# Shaping a minibinder against a DUF306 domain-containing protein

We start with a minibinder of 69 residues, arranged in three helices, that has no well-defined resting place on its target. That target is a DUF306 domain-containing protein from Echinicola, and the sequence used here may be a single domain of it. All structures and outcomes below are computed predictions, and real binding may differ.

Target sequence: MIVFGLFSCGGPTDIGKYEWSVREINGAPATQEQLAKLSLKFEAESKVTGQAPCDEFRGKAVYNKDKVKFTTLYTDQNSCDQGALQSAYLSSLENSATYTTTANRMVFFDKDGNITVEFEQKK

Starting binder sequence: SREDLERFWRAFVRAVRRGDAELAIRAFELLVAEARESGYDVDFPRPRSLRQAREAAEAFAEFLRRNLQ

Modelled complex:
């Protein structure tokens, strides 16, 4: 029992403890090099920051043990040749309603249960 | 957890039914990762096509029947 508890996975990951890099954005074609540069970090006071393809973004997000909600995401409005990917990433975040973690992955889902974004723990 | 397994299972089955081989492959990877995180000693080969994803679905459904019901 104690040995099993020591080697088995623990309880739910505290997603606020880590920075996350993007692994996939559902429906958005991108290379792994492009995706690996994108990030998300939950901050104090219901804030969120991260790297999008053209800009860093920031805004508000709340989460509990299985739900997540992004309310206001904004950038410095820089343009680049990856604007479609930027819009897809930010929209995927804003459409997310629930999340699950498994191993070093964090996966967001929309209200219908479709995967929106998958992340990998950076640290 | 069993709830997380069921979420990934449903996402995987949906992708297979839609014929979305790339999403099915990725969803299956997540499903196997969650099975291992939940303490199961699973060794499912990674599907590389929709046909292999359908075969994986049959094998994993059998695993679920044995271990979750």
């Amino acid at each position: 029992m104690i040995v099993f508890g020591l080697f088995s996975c623990g309880g739910p990951t505290d997603i606020g403890k880590y920075e996350w890099s993007v692994r996939e954005i559902n429906g958005a074609p991108a290379t792994q090099e492009q995706l690996a540069k994108l990030s998300l970090k939950f901050e104090a006071e219901s804030k969120v920051t991260g790297q999008a393809p053209c800009d860093e973004f920031r805004g508000k997000a709340v989460y509990n043990k299985d739900k997540v909600k992004f309310t206001t995401l904004y950038t410095d409005q820089n343009s680049c040749d990856q604007g479609a990917l930027q819009s897809a990433y930010l929209s995927s975040l804003e459409n997310s309603a629930t999340y699950t973690t498994t191993a070093n992955r964090m996966v967001f889902f929309d209200k219908d249960g479709n995967i929106t974004v998958e992340f990998e723990q950076k640290k | 957890s069993r709830e997380d397994l069921e979420r990934f299972w449903r996402a995987f089955v949906r992708a297979v039914r839609r014929g979305d081989a790339e999403l099915a492959i990725r969803a299956f990877e997540l499903l196997v990762a969650e099975a291992r995180e939940s303490g199961y000693d699973v060794d499912f080969p990674r599907p590389r096509s929709l046909r292999q994803a359908r075969e994986a679905a049959e094998a994993f459904a059998e695993f679920l029947r044995r271990n979750l019901q």

Each mutant is made from, and compared with, the best design so far, which we call the working design.

## Mutant 1

Put simply, changing alanine 11 to arginine and glutamate 29 to leucine is predicted to make the binder stick less tightly. The first mutation puts a long, positive side chain on helix 1, and the second removes a negative charge from helix 2. Neither design has a reliable placement on the target, so contacts cannot explain the loss.

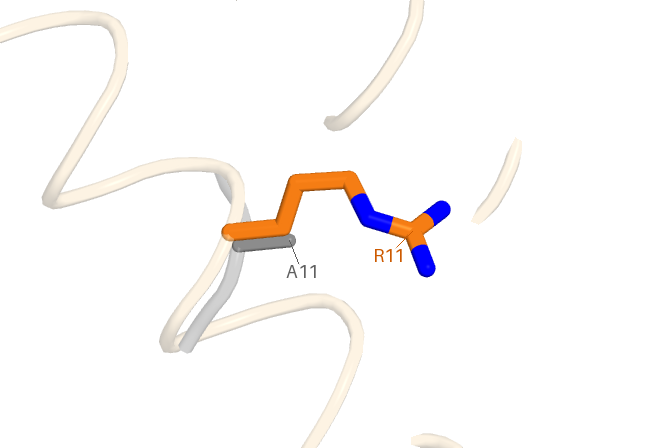
Alanine 11 to arginine, with the old binder overlaid on the new pose, the old side chain gray and the new one orange; target residues, blue in close-ups, are too distant to appear. Dashes in these pictures mark polar contacts in a single prediction; the description keeps to bonds found in a majority of the models.

## Mutant 2

In terms of predicted binding, changing arginine 14 to histidine and glutamate 37 to phenylalanine makes the binder inferior to the working design. Two flexible, charged side chains, on helices 1 and 2 respectively, give way to rings. The binder still finds no definite site.

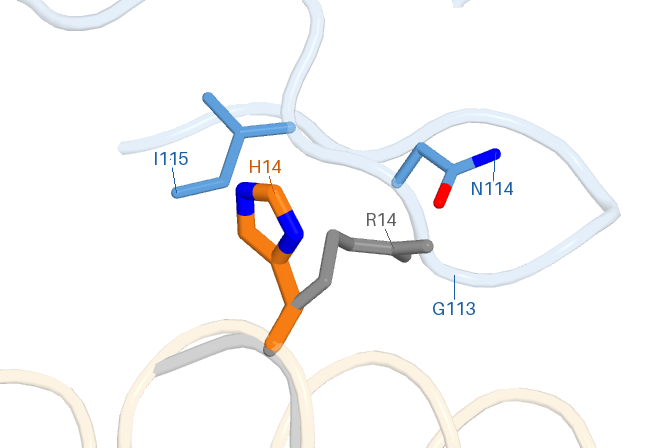
Arginine 14 to histidine, with the old binder overlaid on the new pose, near target Gly113, Asn114 and Ile115.

## Mutant 3

The expected effect of changing phenylalanine 8 to tyrosine and alanine 57 to leucine is detrimental. Helix 1 gains a hydroxyl group and helix 3 gains hydrophobic bulk. With the placement still uncertain, we cannot tell which mutation matters, or why.

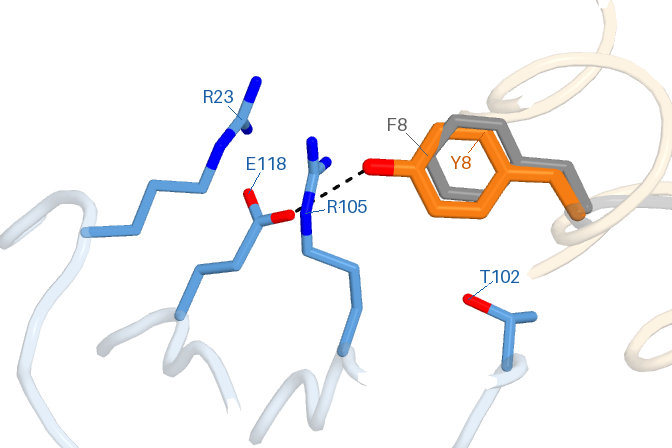
Phenylalanine 8 to tyrosine, with the old binder overlaid on the new pose, near target Arg23, Thr102, Arg105 and Glu118.

## Mutant 4

Changing leucine 23 to lysine is predicted to leave the binder sticking much as before. A hydrophobic side chain on helix 2 becomes a charged one, but no clear interface emerges, and the mutation is not kept.

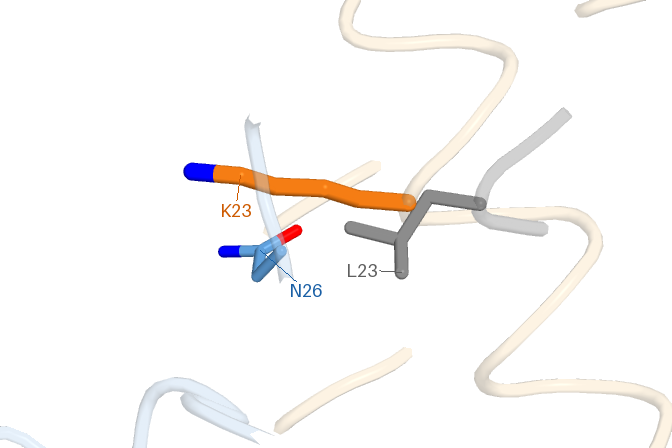
Leucine 23 to lysine, near target Asn26.

## Mutant 5

For binding the target, changing aspartate 4 to lysine and arginine 26 to glutamate is expected to put the binder behind the working design. Both are charge reversals, in opposite directions, on helices 1 and 2. Net charge is preserved, and there are no dependable contacts to account for the decline.

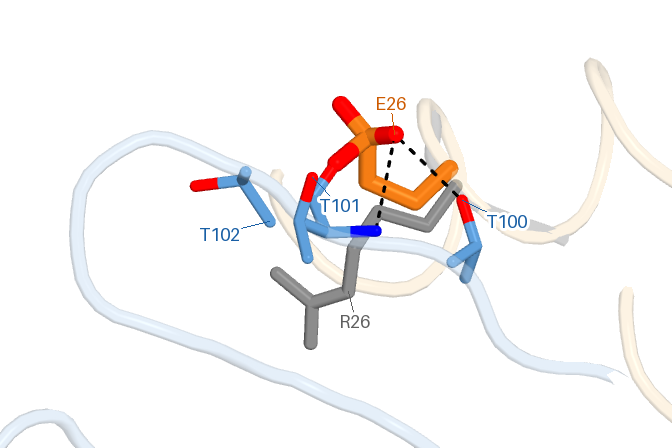
Arginine 26 to glutamate, with the old binder overlaid on the new pose, near target Thr100, Thr101 and Thr102.

## Mutant 6

The computed effect of changing arginine 14 to tyrosine, leucine 23 to serine and arginine 26 to lysine is unfavorable. Helix 1 trades a charge for an aromatic ring, while helix 2 loses hydrophobic surface and swaps one positive side chain for another. The binder's position remains unresolved.

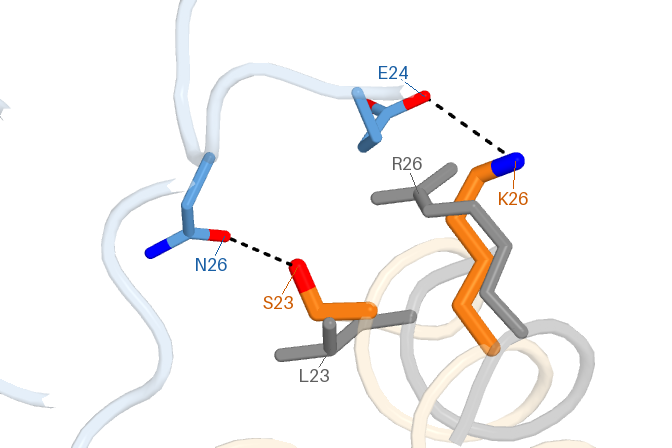
Arginine 26 to lysine and leucine 23 to serine, near target Glu24 and Asn26.

## Mutant 7

Put simply, arginine 7 to leucine is predicted to loosen the binder's hold. Leucine offers neither the charge nor the hydrogen bonding of arginine at this helix 1 position, although without a settled complex we cannot name a lost partner.

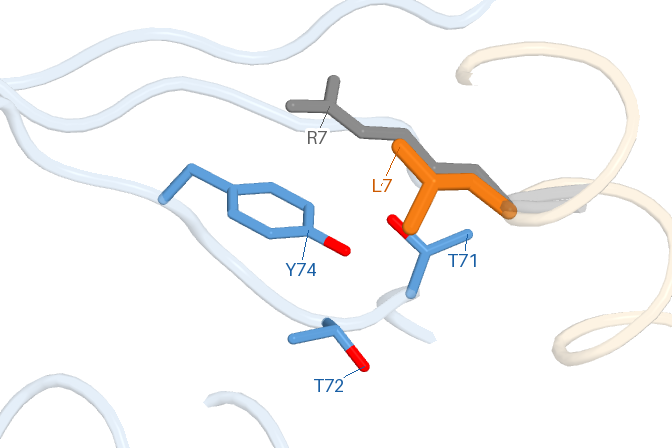
Arginine 7 to leucine, with the old binder overlaid on the new pose, near target Thr71, Thr72 and Tyr74.

## Mutant 8

In terms of modelled binding, glutamate 34 to threonine leaves the binder on par with the working design. A shorter, uncharged side chain on helix 2 does not settle the binder anywhere. We continue from the starting sequence.

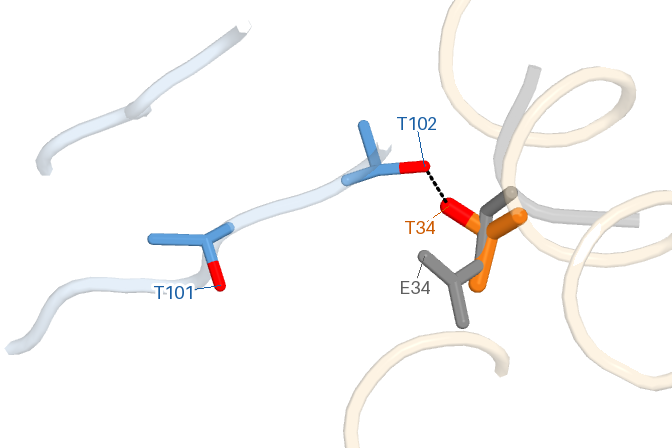
Glutamate 34 to threonine, near target Thr101 and Thr102.

## Mutant 9

The predicted effect of alanine 33 to leucine on binding is strongly favorable. The binder now takes up a definite position, with Leu33 on helix 2 nestled against the target's Thr102, Ala103 and Arg105, two strand residues and a loop residue between them.

Alanine offers only a methyl group. Leucine reaches further and probably covers nonpolar surface, which even threonine and the stem of arginine can supply. Since it is the only mutation here, it earns the credit, and this mutant becomes the working design.

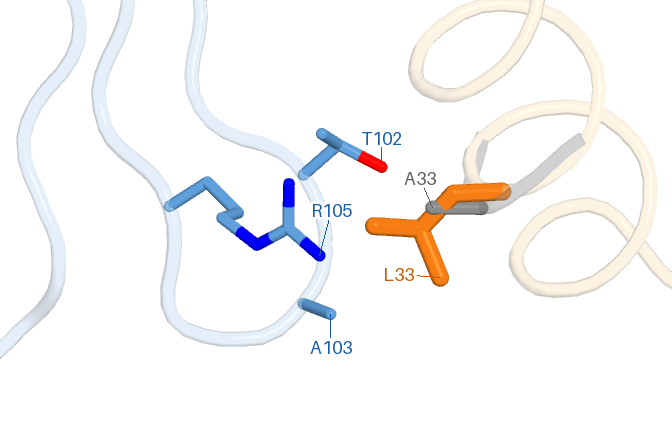
Alanine 33 to leucine, near target Thr102, Ala103 and Arg105.

## Mutant 10

Changing arginine 18 to glutamine and glutamate 22 to arginine is predicted to make the binder stick more tightly. On helix 1, Arg18 hydrogen bonds to target Asn114, which Gln18 only brushes. On helix 2, Glu22 has no consistent partner, whereas Arg22 forms a salt bridge with target Glu24.

Elsewhere, binder Arg7 gains a hydrogen bond to target Thr98. Binder Arg26 gains a salt bridge with target Glu118, though it also approaches the target's positive Arg105. Better charge pairing is a plausible reason for the improvement, but we cannot separate the two mutations. Both are carried forward.

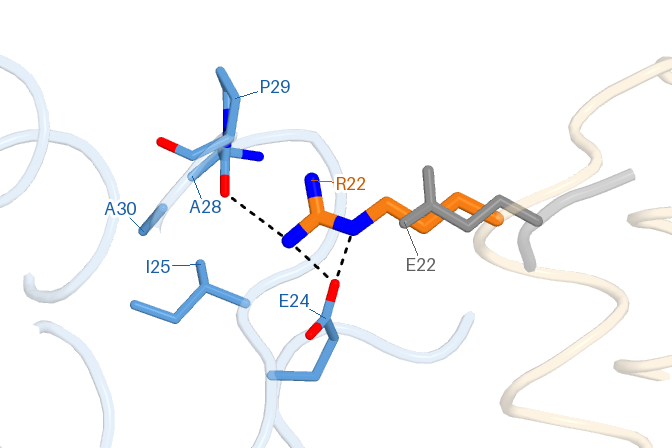
Glutamate 22 to arginine, near target Glu24, Ile25, Ala28, Pro29 and Ala30.

## Mutant 11

As far as predicted binding goes, phenylalanine 8 to leucine leaves the binder level with the working design. From helix 1, Phe8 lies across target Thr100, Thr102, Val107 and Phe109, all on strands. The smaller leucine reaches only Thr100 and Phe109.

Other contacts adjust. Binder Asp4 and Arg7 make new contacts with target Thr100, and binder Ala11 meets target Phe109, while Arg7 loses its hydrogen bond to target Thr98 and binder Leu33 leaves target Thr102. Gains and losses may roughly cancel. The working design retains Phe8.

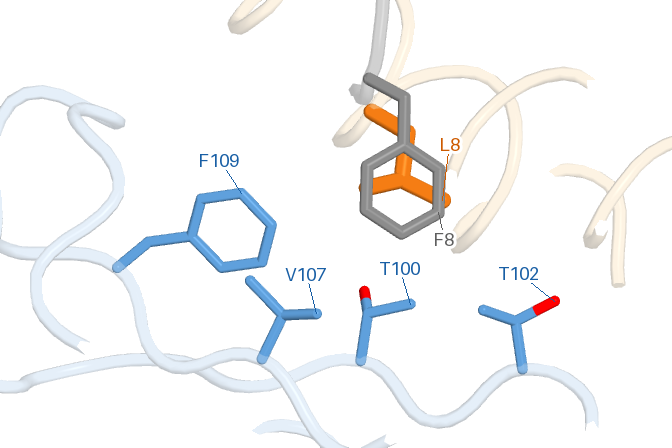
Phenylalanine 8 to leucine, near target Thr100, Thr102, Val107 and Phe109.

## Mutant 12

The expected effect of aspartate 4 to alanine on binding is neutral. Asp4, early in helix 1, hydrogen bonds to target Thr100, and alanine merely grazes that residue. Meanwhile, binder Arg26 gains a salt bridge with target Glu24 and moves away from target Arg105. The lost bond may be offset by this shift, or may be worth little because water competes for it. The mutation is not adopted.

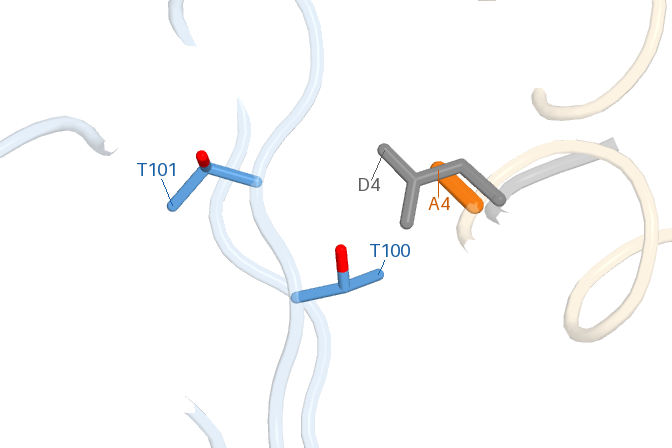
Aspartate 4 to alanine, near target Thr100 and Thr101.

## Mutant 13

Put simply, alanine 11 to leucine is predicted to make the binder stick far less tightly. Ala11 on helix 1 rests against target Ile115, and leucine touches target Phe109 as well. However, binder Phe8 loses Phe109, binder Arg7 loses a hydrogen bond to the backbone of target Tyr99, and binder Leu23 parts from target Asn26.

The larger side chain probably acts as a wedge where the surfaces already fit closely. Compare position 33: the same substitution can have opposite effects in different surroundings. We keep Ala11.

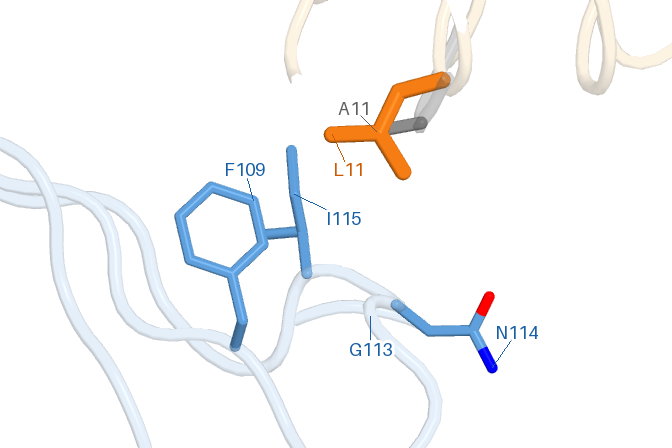
Alanine 11 to leucine, near target Phe109, Gly113, Asn114 and Ile115.

## Mutant 14

In terms of computed binding, arginine 26 to tryptophan makes the binder far inferior to the working design. Arg26 on helix 2 leans on target Glu24 and forms a salt bridge with target Glu118, despite lying near the target's Arg23 and Arg105. With tryptophan, the binder no longer has a reliable placement at all. A rigid, uncharged ring cannot make the salt bridge and presumably fits poorly among so many charges. Arg26 stays.

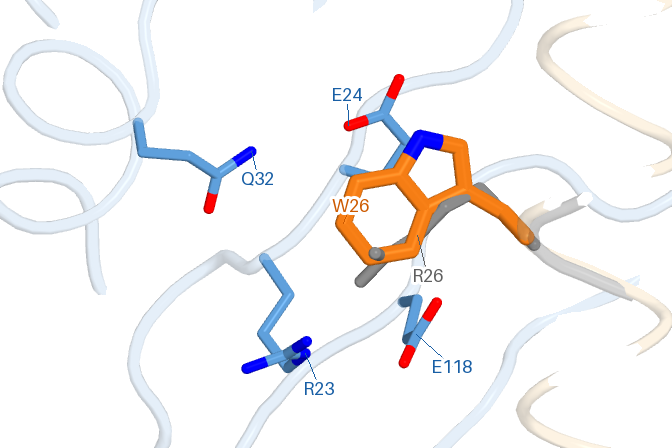
Arginine 26 to tryptophan, with the mutant overlaid on the earlier pose, near target Arg23, Glu24, Gln32 and Glu118.

## Mutant 15

The modelled effect of phenylalanine 8 to isoleucine on binding is neutral. Isoleucine keeps contact with target Thr100 but gives up target Thr102, Val107 and Phe109, and the surrounding contacts rearrange as they do in mutant 11. Together these mutants suggest that position 8 does not need an aromatic ring. The working design is unchanged.

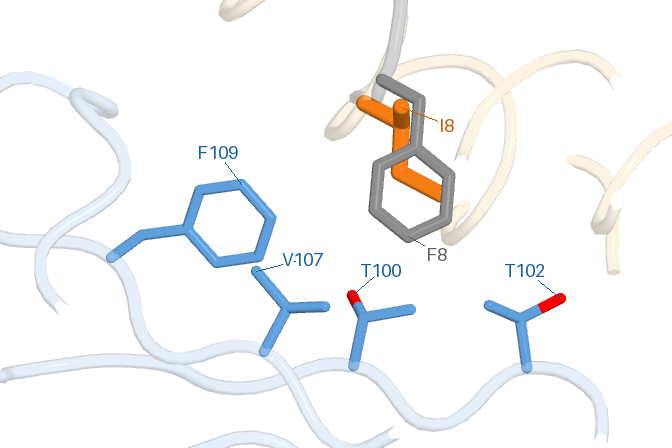
Phenylalanine 8 to isoleucine, near target Thr100, Thr102, Val107 and Phe109.

## Mutant 16

Changing leucine 23 to phenylalanine and glutamate 34 to proline is predicted to weaken the binder's grip greatly. Both positions lie on helix 2, where Leu23 touches target Asn26 and Ile115, and Glu34 rests against target Thr102 and hydrogen bonds to it. The mutant loses its defined position on the target.

Proline lacks the backbone amide hydrogen that a helix relies on, so it may distort the segment carrying Leu33. Phenylalanine could also crowd its site. We cannot divide the blame, and neither mutation is kept.

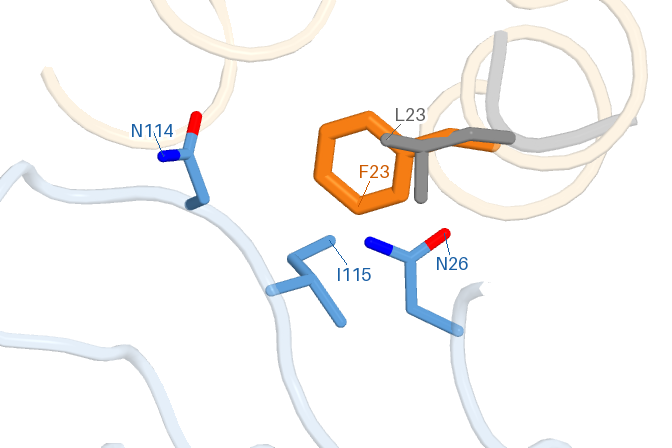
Leucine 23 to phenylalanine, with the mutant overlaid on the earlier pose, near target Asn26, Asn114 and Ile115.

## Mutant 17

In terms of predicted binding, changing aspartate 4 to alanine, arginine 14 to asparagine and leucine 23 to lysine makes the binder superior to the working design. Ala4 replaces a hydrogen bond to target Thr100 with simple packing. Asn14 preserves arginine's hydrogen bond to the backbone of target Asp112 and adds one to target Asn114, which arginine only lies against. Lys23 stays beside target Asn26 but lets go of target Ile115.

Nearby, binder Arg10 gains a hydrogen bond to the Asp112 backbone and contact with target Gly113, and binder Gln18 now hydrogen bonds to Asn114. This network along the target's loop may outweigh the loss of contacts from binder Arg7 to target Thr98 and from binder Leu30 to target Arg105. Asparagine's short amide suits such a network because it both donates and accepts hydrogen bonds, but it is not tested alone. All three mutations enter the working design.

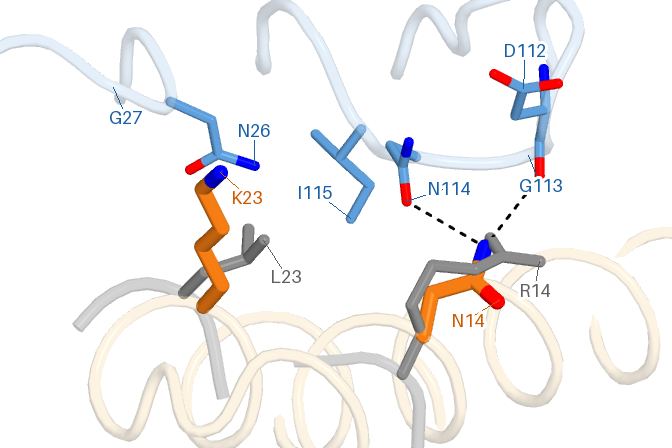
Arginine 14 to asparagine and leucine 23 to lysine, near target Asn26, Gly27, Asp112, Gly113, Asn114 and Ile115.

## Mutant 18

The expected effect of phenylalanine 8 to leucine on binding, in this background, is favorable. Leucine retains contact with target Phe109 and gives up target Thr100, Thr102 and Val107. Binder Arg7 now settles against target Thr98, and binder Glu34 gains a backbone hydrogen bond with target Thr102.

A smaller side chain may let the helices seat more comfortably, although the contacts do not fully explain the gain. The same mutation is neutral in mutant 11, so its value appears to depend on the rest of the sequence. We keep Leu8.

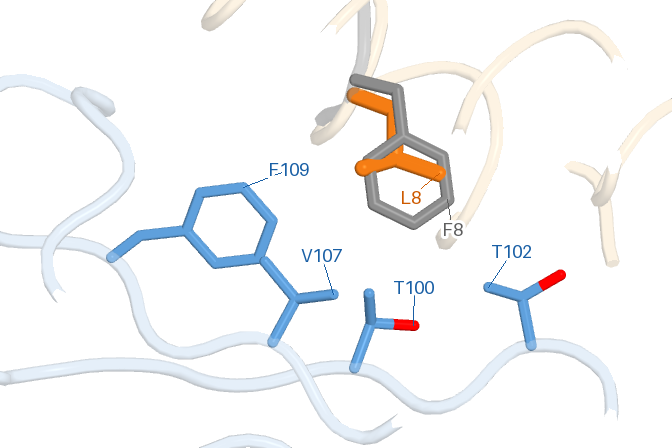
Phenylalanine 8 to leucine, near target Thr100, Thr102, Val107 and Phe109.

## What this target wants from a binder

Mutant 18 is the best design overall, with a confidently modelled interface and far better predicted binding than the start. It carries the new residues Ala4, Leu8, Asn14, Gln18, Arg22, Lys23 and Leu33.

Final binder sequence: SREALERLWRAFVNAVRQGDARKAIRAFELLVLEARESGYDVDFPRPRSLRQAREAAEAFAEFLRRNLQ

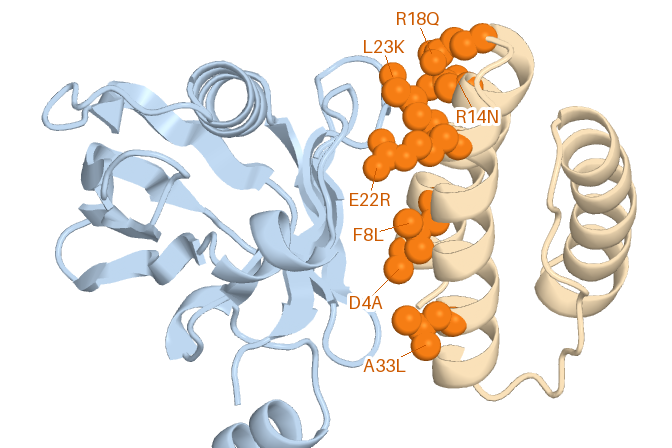
The whole final complex, with the target pale blue, the binder pale orange and the side chains that differ from the start as orange spheres.

The predictions favor a binder that lays helices 1 and 2 against the target's strands and adjoining loops. On helix 2, the clearest preference is for a hydrophobic side chain with leucine's reach at position 33, against target Thr102, Ala103 and Arg105. Binder Leu30, Glu34 and Glu37 extend that contact. Arginines at positions 22 and 26 pair with target Glu24 and Glu118 respectively, though the support for Arg22 comes only from a double mutant.

On helix 1, the predictions favor modest hydrophobic side chains over target Phe109 and Ile115: alanine at position 11 and, in the final background, leucine at position 8. Polar residues surround them. Binder Arg7 forms a salt bridge with target Asp66 and a hydrogen bond with target Thr98, while binder Arg10, Asn14 and Gln18 hydrogen bond to the target loop from Asp112 to Asn114.

The predictions argue against extra bulk at position 11 and against replacing the arginine at position 26 with a large aromatic ring. Proline at position 34 together with phenylalanine at position 23 is also best avoided. Leucine 33 aside, the improved designs owe little to added hydrophobic bulk, so the computed results favor matching each side chain to the space and polarity it faces.